# Reading a nanobody interface, one variant at a time

The target is an MmcQ/YjbR family DNA-binding protein from Sphingosinicellaceae, or possibly one domain of it. Its largely helical site combines nonpolar residues, including Pro57, Val58, Phe62 and Leu96, with charged ones such as Asp93, Asp99, Glu103 and Arg106.

Target sequence: MPNDLAALESRLRARALAYPEAWEDFPWGERVVKVRKKIFLFLYRTDEALTAGTKLPVSHEFARMFDACTPTGYGLGKSGWITTRLTPATDFDPGLLEDWLDESYRTIAPRTLVKSLP

Starting nanobody: QVQLQESGGGLVQAGGSLRLSCAASGSIDTYQLYGWYRQAPGKEREFVATITWRGRTYYADSVKGRFTISRDNAKNTVYLQMNSLKPEDTAVYYCAVAFLPEDYPGPVKRYWGQGTQVTVSS

Predicted starting complex, target first:
Amino acid sequence: MPNDLAALESRLRARALAYPEAWEDFPWGERVVKVRKKIFLFLYRTDEALTAGTKLPVSHEFARMFDACTPTGYGLGKSGWITTRLTPATDFDPGLLEDWLDESYRTIAPRTLVKSLP
Amino acid sequence: QVQLQESGGGLVQAGGSLRLSCAASGSIDTYQLYGWYRQAPGKEREFVATITWRGRTYYADSVKGRFTISRDNAKNTVYLQMNSLKPEDTAVYYCAVAFLPEDYPGPVKRYWGQGTQVTVSS
């Protein structure tokens, strides 16, 4: 089945905003989700693709084994940020993006908020 | 300090099976990523399989359908079941774990086992 990019975008956005103190912002016009003042998710969609950026200090080498995943540009890749780009035809497990969203939040958020997670 | 100990390697005929084990000792914090890697003589270390903190599994194309990674949280042990073995699977197999430390942004904790030899004869 081809990916439903709009549905996947909504799924990831809803999951991200459910984290403690998460909020969305549009610096430079693109959606990010933040905790306090720090971004833990870049998330935007075009007609052609859904793009998600997550900070993966643990998983970044594993993530790079997927064709859909590349180190995030503008030097962010050096700190473990990975950009995942999905077209309708891309064969990729969306549950892995949810795992990576969780890793990114746990990486960025204050320790007290992370300790409150199940 | 975490120590990883692999076991279960050996000599097996093509078409045979082996089950590798990786027992972890020490304190492993949350959000761990376990993996199996292998290195044949004269080649670079390559990815074999991983199991995520939430239990999702992923495999290199060369082993899909033949190898299965699994985890027993009670025993703090990760397994690699290797079926339909081929001479090309001959390598030293390494277990690895990475996880976020509780004191992040401190360095990510990464540990490797010593390796266990798997030799598949034709």

Every structure and outcome here is a model's prediction, unverified by experiment. Numbering runs sequentially along each chain, not by an antibody scheme. Substitutions are always in the binder. Each variant is built on and compared with the template, the best design so far, and is discarded unless it improves on it.

## 1. Position 52

Thr52, in CDR2, hydrogen-bonds to target Asp99. Does Thr52 to Leu leave the target more firmly bound in the model?

Result: Yes, more firmly. Leucine packs against Asp99, and its larger surface probably repays the lost bond. Leu52 enters the template.

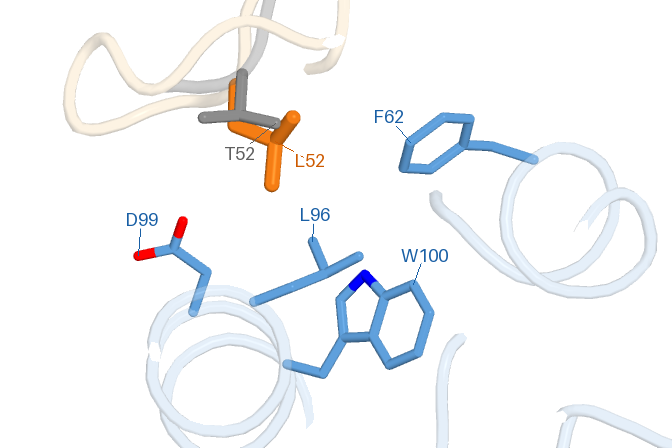
Thr52 to Leu near target Leu96 and Asp99, with the old side chain gray, the new orange and target residues blue. The close-ups each come from a single predicted structure, whose polar contacts are dashed; only those that persist from model to model count as bonds in the text.

## 2. Positions 100, 103 and 108

In CDR3, Leu100 packs against target Val58 and Arg106, Asp103 grazes target Arg111, and Val108 meets target Pro57 and Val58. With Leu100 to Ile, Asp103 to Gly and Val108 to Ile, is predicted binding less or more avid?

Result: Far less avid. Ile100 trades target Arg106 for Thr107, Gly103 makes no lasting contact, and Ile108 loses target Val58. The loop may fit less snugly.

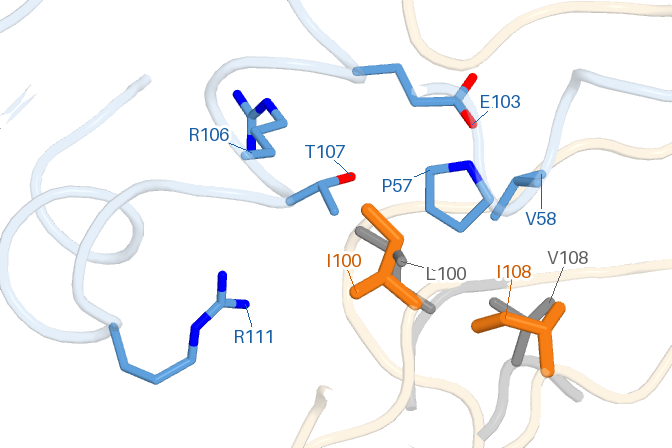
Leu100 to Ile and Val108 to Ile near target Pro57, Val58 and Arg106.

## 3. Positions 52, 53 and 108

Leu52 rests on target Asp99, Trp53 brushes target Asp102 and Arg106, and Val108 covers target Pro57 and Val58. Do Leu52 to Thr, Trp53 to Ser and Val108 to Ala make a weaker predicted binder?

Result: Yes, much weaker. Thr52 only skims Asp99 and Ser53 loses contact, although Ala108 keeps both partners. Shrinking three side chains probably buries less surface.

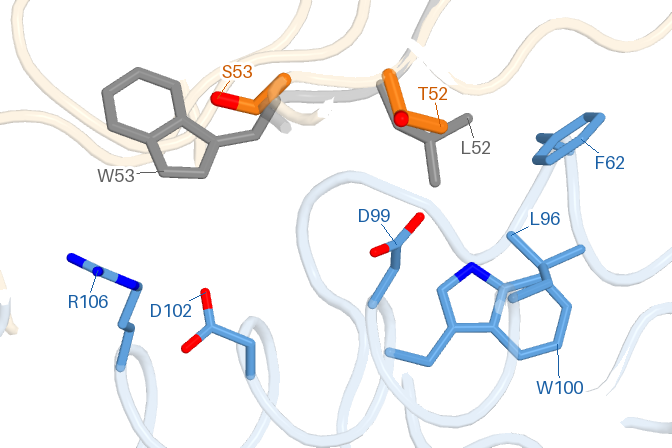
Leu52 to Thr and Trp53 to Ser near target Asp99, Asp102 and Arg106.

## 4. Positions 50, 52 and 108

Thr50 lies against target Phe62, Leu52 against target Asp99, and Val108 against target Pro57 and Val58. Is predicted binding better, worse or the same with Thr50 to Tyr, Leu52 to Asn and Val108 to Met?

Result: Far worse. The model cannot place the binder reliably, so crowding by the larger residues is only a guess.

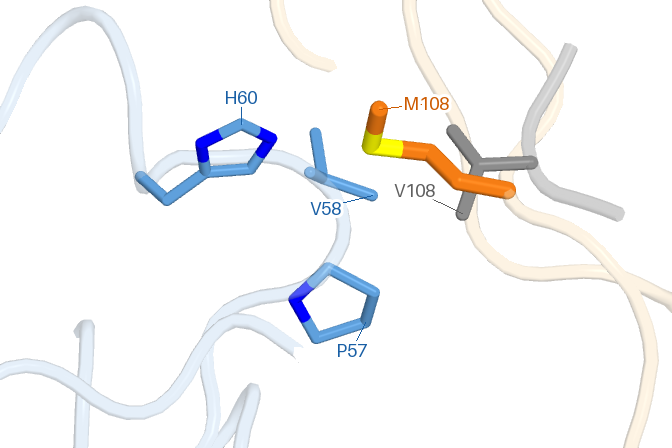
Val108 to Met near target Pro57, Val58 and His60.

## 5. Positions 31, 102 and 104

Tyr31, in CDR1, packs against target Val58, Glu103 and Arg106, hydrogen-bonding to that glutamate. Binder Glu102 grazes target Arg111, and Tyr104 meets target Thr107. Consider Tyr31 to Asn, Glu102 to Gln and Tyr104 to Leu. Do they raise, lower or preserve predicted binding?

Result: They lower it sharply. The binder shifts, Asn31 and Leu104 lose contact, and Gln102 remains marginal. Lost packing plausibly contributes.

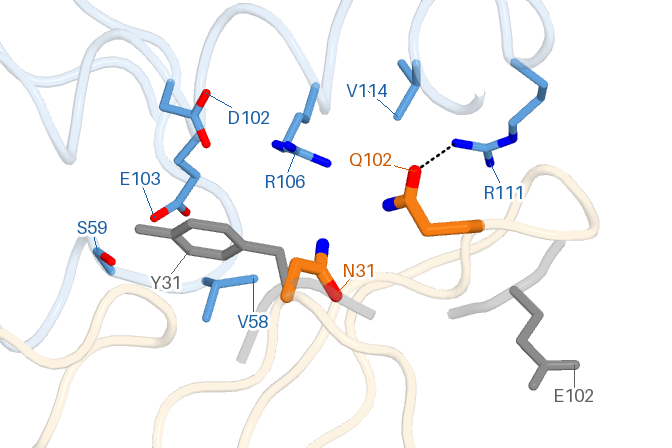
Tyr31 to Asn and Glu102 to Gln near target Glu103, Arg106 and Arg111.

## 6. Position 58

Binder Tyr58 packs against target Phe62, Asp93 and Leu96 and hydrogen-bonds to Asp93. Is Tyr58 to Glu a predicted gain, a loss or neutral?

Result: A large loss. The binder moves, and glutamate hydrogen-bonds to target Ser59 and Trp100 while still touching Phe62. A carboxylate probably suits neither the original nonpolar patch nor the aspartate beside it.

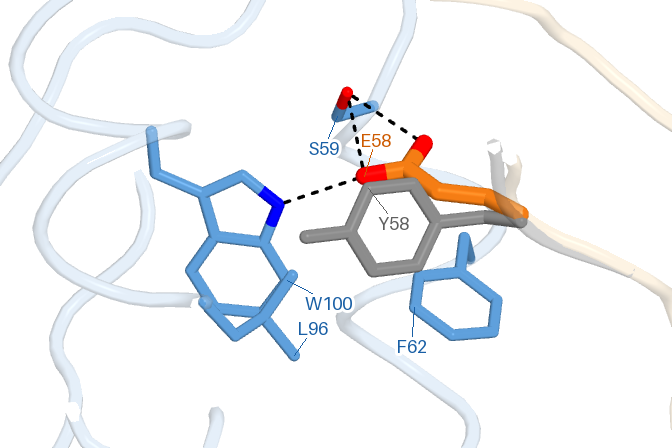
Tyr58 to Glu near target Ser59, Phe62 and Trp100, with the old binder laid onto the new pose.

## 7. Positions 58, 100 and 108

Tyr58 covers the target's Phe62 patch, while Leu100 and Val108 share target Val58. Do Tyr58 to Arg, Leu100 to Tyr and Val108 to Tyr give a firmer predicted hold?

Result: No, far less firm. No dependable pose emerges. Two new rings may overfill the space around target Val58, but no substitution is isolated.

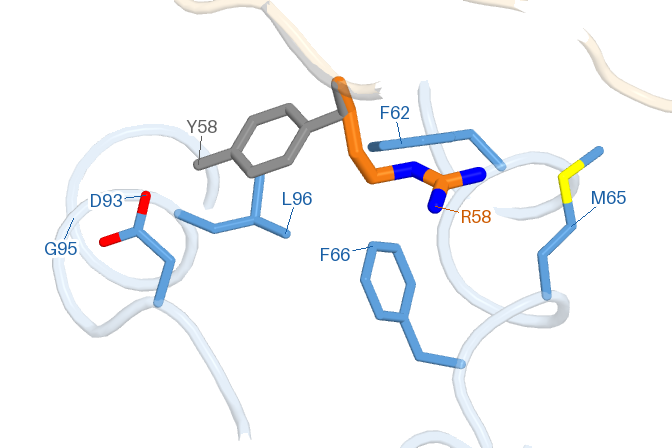
Tyr58 to Arg near target Phe62, Asp93 and Leu96, with the variant laid onto the template's pose.

## 8. Positions 31, 52 and 110

Tyr31 bonds to target Glu103, Leu52 rests on target Asp99, and Arg110 hydrogen-bonds to target His60 and the Pro57 backbone. With Tyr31 to Glu, Leu52 to Ser and Arg110 to Lys, is modelled binding less or more avid?

Result: Much less avid. The pose is uncertain, though Glu31 could be repelled by target Glu103.

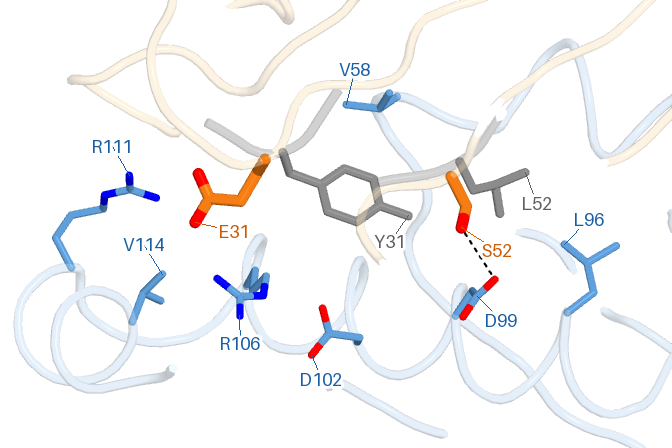
Tyr31 to Glu and Leu52 to Ser near target Val58, Asp99 and Arg106.

## 9. Positions 33, 52 and 110

Leu33 skims target Val58, Ser59 and Phe62, Leu52 meets target Asp99, and Arg110 bonds to target Pro57 and His60. Do Leu33 to Gln, Leu52 to Tyr and Arg110 to Thr weaken predicted binding?

Result: Yes, they weaken it. Gln33 and Tyr52 hydrogen-bond to target Ser59, and Tyr52 also reaches target Trp100, Phe62 and Leu96. However, Thr110 loses contact, and binder Arg56 and Tyr58 lose their bonds to target Asp93. These losses may outweigh the additions.

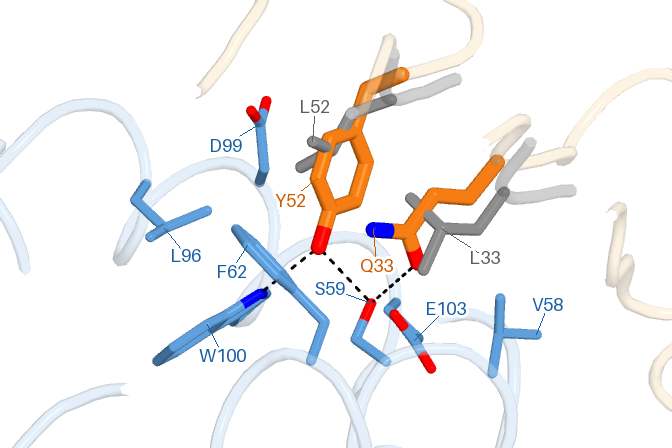
Leu52 to Tyr and Leu33 to Gln near target Ser59, Phe62 and Trp100.

## 10. Position 100

Leu100 packs against target Val58 and Arg106. Is Leu100 to Gln predicted to bind better, worse or the same?

Result: Far worse. Glutamine only brushes target Pro57, Val58 and Thr107. Its polar amide is probably a poor substitute for hydrocarbon here.

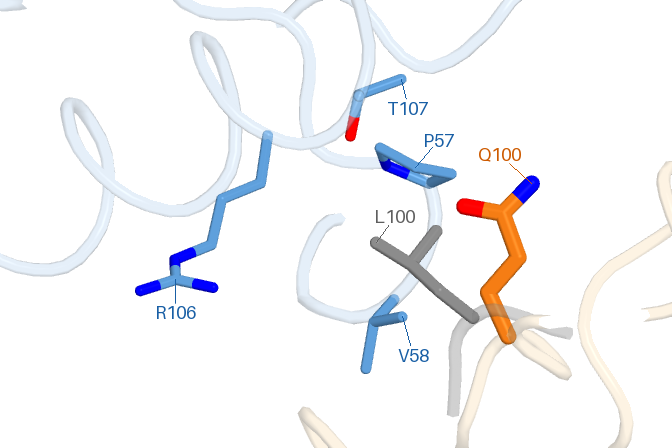
Leu100 to Gln near target Pro57, Val58 and Thr107.

## 11. Position 100

Consider Leu100 to Ile alone, starting from the same contacts with target Val58 and Arg106. Does it raise, lower or preserve predicted binding?

Result: It lowers it, though less than glutamine does. Isoleucine keeps Val58 but loses Arg106. Both isomers are nonpolar, so shape apparently matters too.

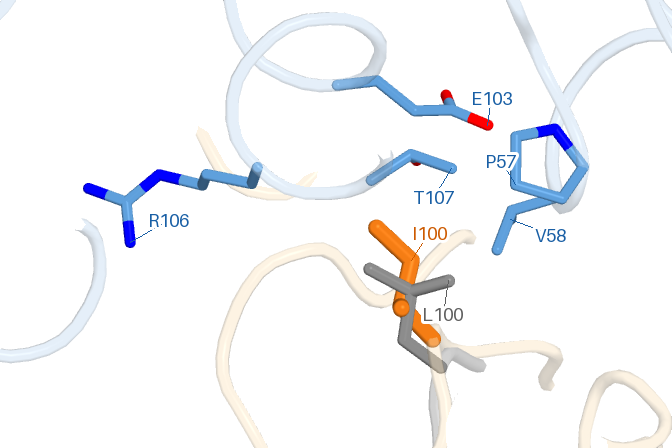
Leu100 to Ile near target Val58 and Arg106.

## 12. Positions 31, 98 and 103

Tyr31 meets target Val58, Glu103 and Arg106, while Ala98 grazes target Val58 and Asp103 grazes target Arg111. Are Tyr31 to Val, Ala98 to Val and Asp103 to Trp together a predicted gain, a loss or neutral?

Result: A loss. The binder shifts: Val31 loses contact, Val98 meets target Pro57, and Trp103 reaches target Lys38. The move costs packing by Phe47 and Leu52, which may explain the decline.

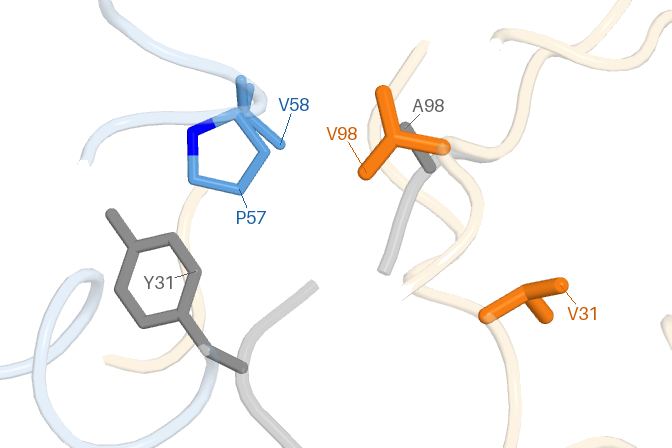
Tyr31 to Val and Ala98 to Val near target Pro57 and Val58, with the old binder laid onto the new pose.

## 13. Position 54

Arg54, in CDR2, forms a salt bridge with target Asp102 but sits near the like charges of target Arg15 and Arg106. Does Arg54 to His give a firmer predicted hold?

Result: No, far less firm. Histidine packs against and hydrogen-bonds to target Asp99. Both the bridge and the repulsion disappear, so the contacts do not readily explain so large a drop.

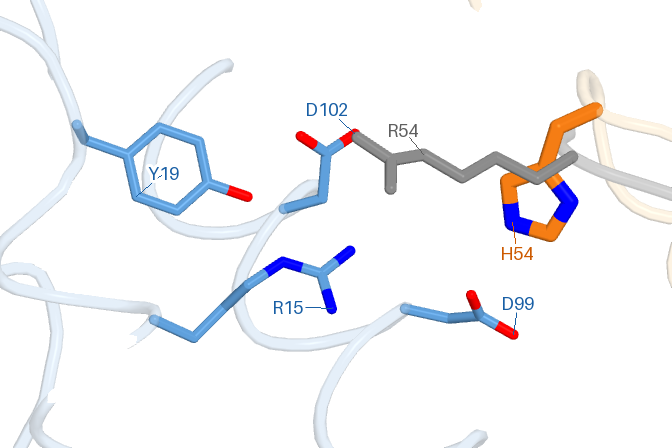
Arg54 to His near target Arg15, Asp99 and Asp102.

## 14. Positions 33, 56 and 58

Leu33 skims target Phe62, Tyr58 packs against it, and Arg56 rests on target Gly95 while bridging to Asp93 and Asp99. With Leu33 to Asn, Arg56 to Lys and Tyr58 to His, is predicted binding less or more avid?

Result: Far less avid. No trustworthy pose results. Lysine keeps the charge but may not span both aspartates, and the other substitutions sacrifice nonpolar surface.

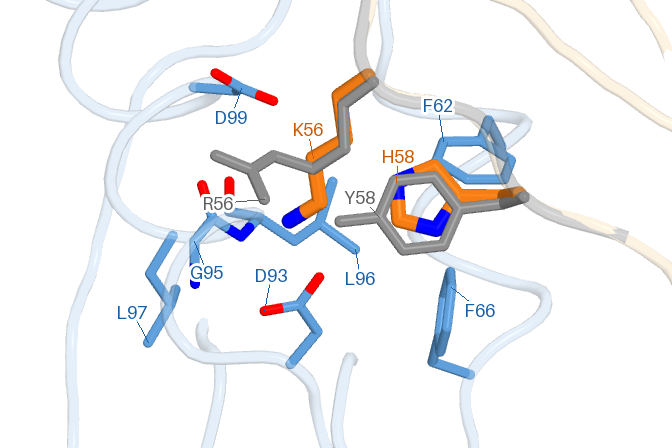
Arg56 to Lys and Tyr58 to His near target Phe62, Asp93 and Asp99, with the variant laid onto the template's pose.

## 15. Positions 31, 58 and 102

Tyr31 and Tyr58 bond to target Glu103 and Asp93 respectively, and binder Glu102 brushes target Arg111. Do Tyr31 to Gly, Tyr58 to Met and Glu102 to Lys make a weaker predicted binder?

Result: Yes, much weaker. The binder's placement is unreliable. Removing two rings and their hydroxyls is a plausible cause, as is the charge reversal.

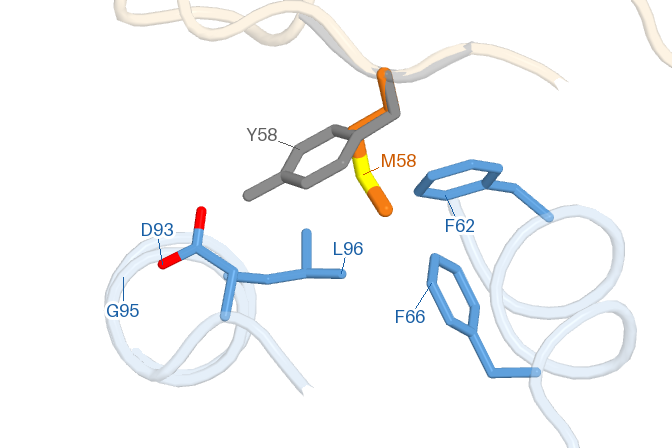
Tyr58 to Met near target Phe62, Asp93 and Leu96, with the variant laid onto the template's pose.

## 16. Positions 32, 54 and 105

Gln32 grazes target Val58, Arg54 pairs with target Asp102 near two target arginines, and Pro105 has no lasting contact. Is predicted binding better, worse or the same with Gln32 to Ile, Arg54 to Ser and Pro105 to Gly?

Result: Better. Ile32 packs against target Val58 and Glu103, Ser54 hydrogen-bonds to target Asp99, and Gly105 stays clear. Leu33 also settles onto target Phe62. Added packing may help, but no substitution earns sole credit, especially as His54 also bonds to Asp99 and fares poorly. All three enter the template.

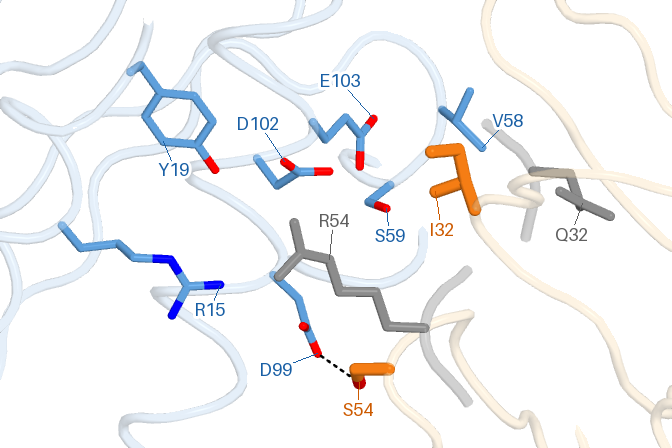
Arg54 to Ser and Gln32 to Ile near target Val58, Asp99 and Glu103.

## 17. Positions 50, 54 and 98

Thr50 meets target Phe62, Ser54 bonds to target Asp99, and Ala98 skims target Val58. Consider Thr50 to Ser, Ser54 to Tyr and Ala98 to Val. Do they raise, lower or preserve predicted binding?

Result: They lower it greatly. The pose is unresolved. Tyrosine, like histidine, may fit poorly at 54, though either companion substitution could be responsible.

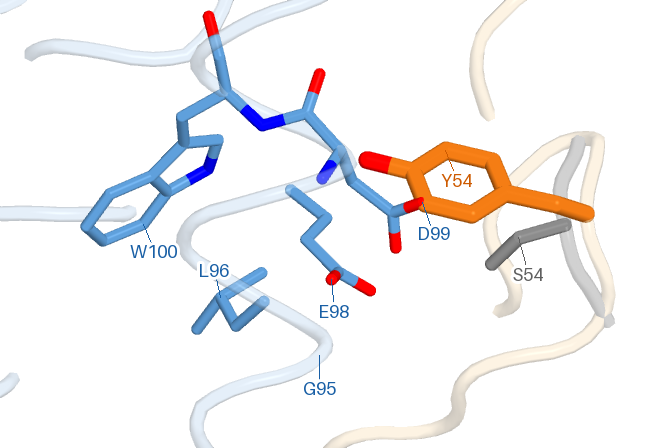
Ser54 to Tyr near target Glu98 and Asp99, with the variant laid onto the template's pose.

## 18. Positions 34, 103 and 104

Tyr34 has no lasting target contact, Asp103 grazes target Arg111, and Tyr104 packs against target Thr107. Are Tyr34 to Trp, Asp103 to Glu and Tyr104 to Pro a predicted gain, a loss or neutral?

Result: A gain. Trp34 and binder Glu103 make no stable contact, and Pro104 only brushes Arg111. The contacts do not explain the improvement, though proline might stiffen CDR3. All three enter the template.

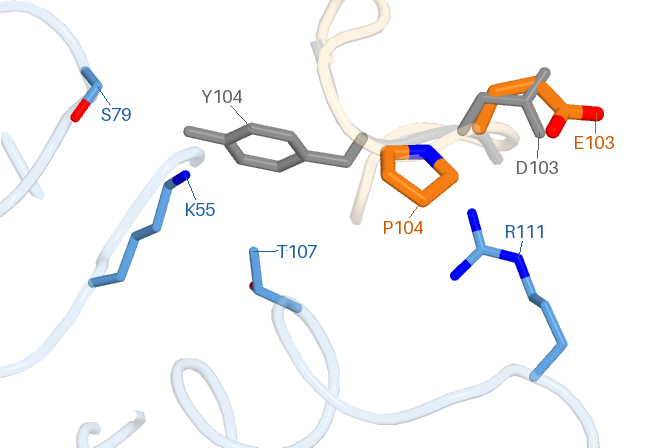
Tyr104 to Pro and Asp103 to Glu near target Thr107 and Arg111.

## What this target wants

Variant 18 is the best overall, with a confidently modelled interface and far better predicted binding than the start. It carries Ile32, Trp34, Leu52, Ser54, Glu103, Pro104 and Gly105.

Final nanobody: QVQLQESGGGLVQAGGSLRLSCAASGSIDTYILWGWYRQAPGKEREFVATILWSGRTYYADSVKGRFTISRDNAKNTVYLQMNSLKPEDTAVYYCAVAFLPEEPGGPVKRYWGQGTQVTVSS

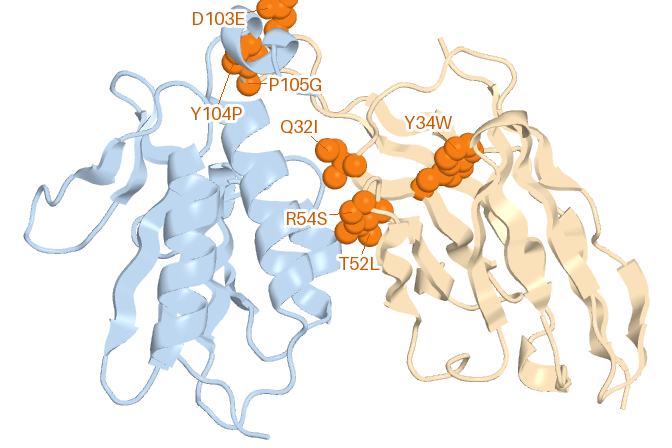
The final complex, target pale blue and binder pale orange, with side chains that differ from the start as orange spheres.

The predictions favor nonpolar cover for target Pro57 and Val58, supplied by binder Ile32, Leu33, Leu100, Pro101 and Val108. Around target Phe62 they favor Phe47, a compact Thr50 and Tyr58, whose ring packs while its hydroxyl bonds to target Asp93. Target Asp99 is met by Leu52's packing, Ser54's hydroxyl and Arg56's positive charge, which also pairs with target Asp93.

Single substitutions give the clearest guidance: the predictions prefer leucine to threonine at 52, and disfavor glutamate at 58, histidine at 54, and glutamine or isoleucine at 100. Replacing Tyr31 also fares poorly, though only in combinations, and it is not among the final interface's main contacts. Above all, the predictions argue against trading well-fitted packing for new polar contacts that displace the binder.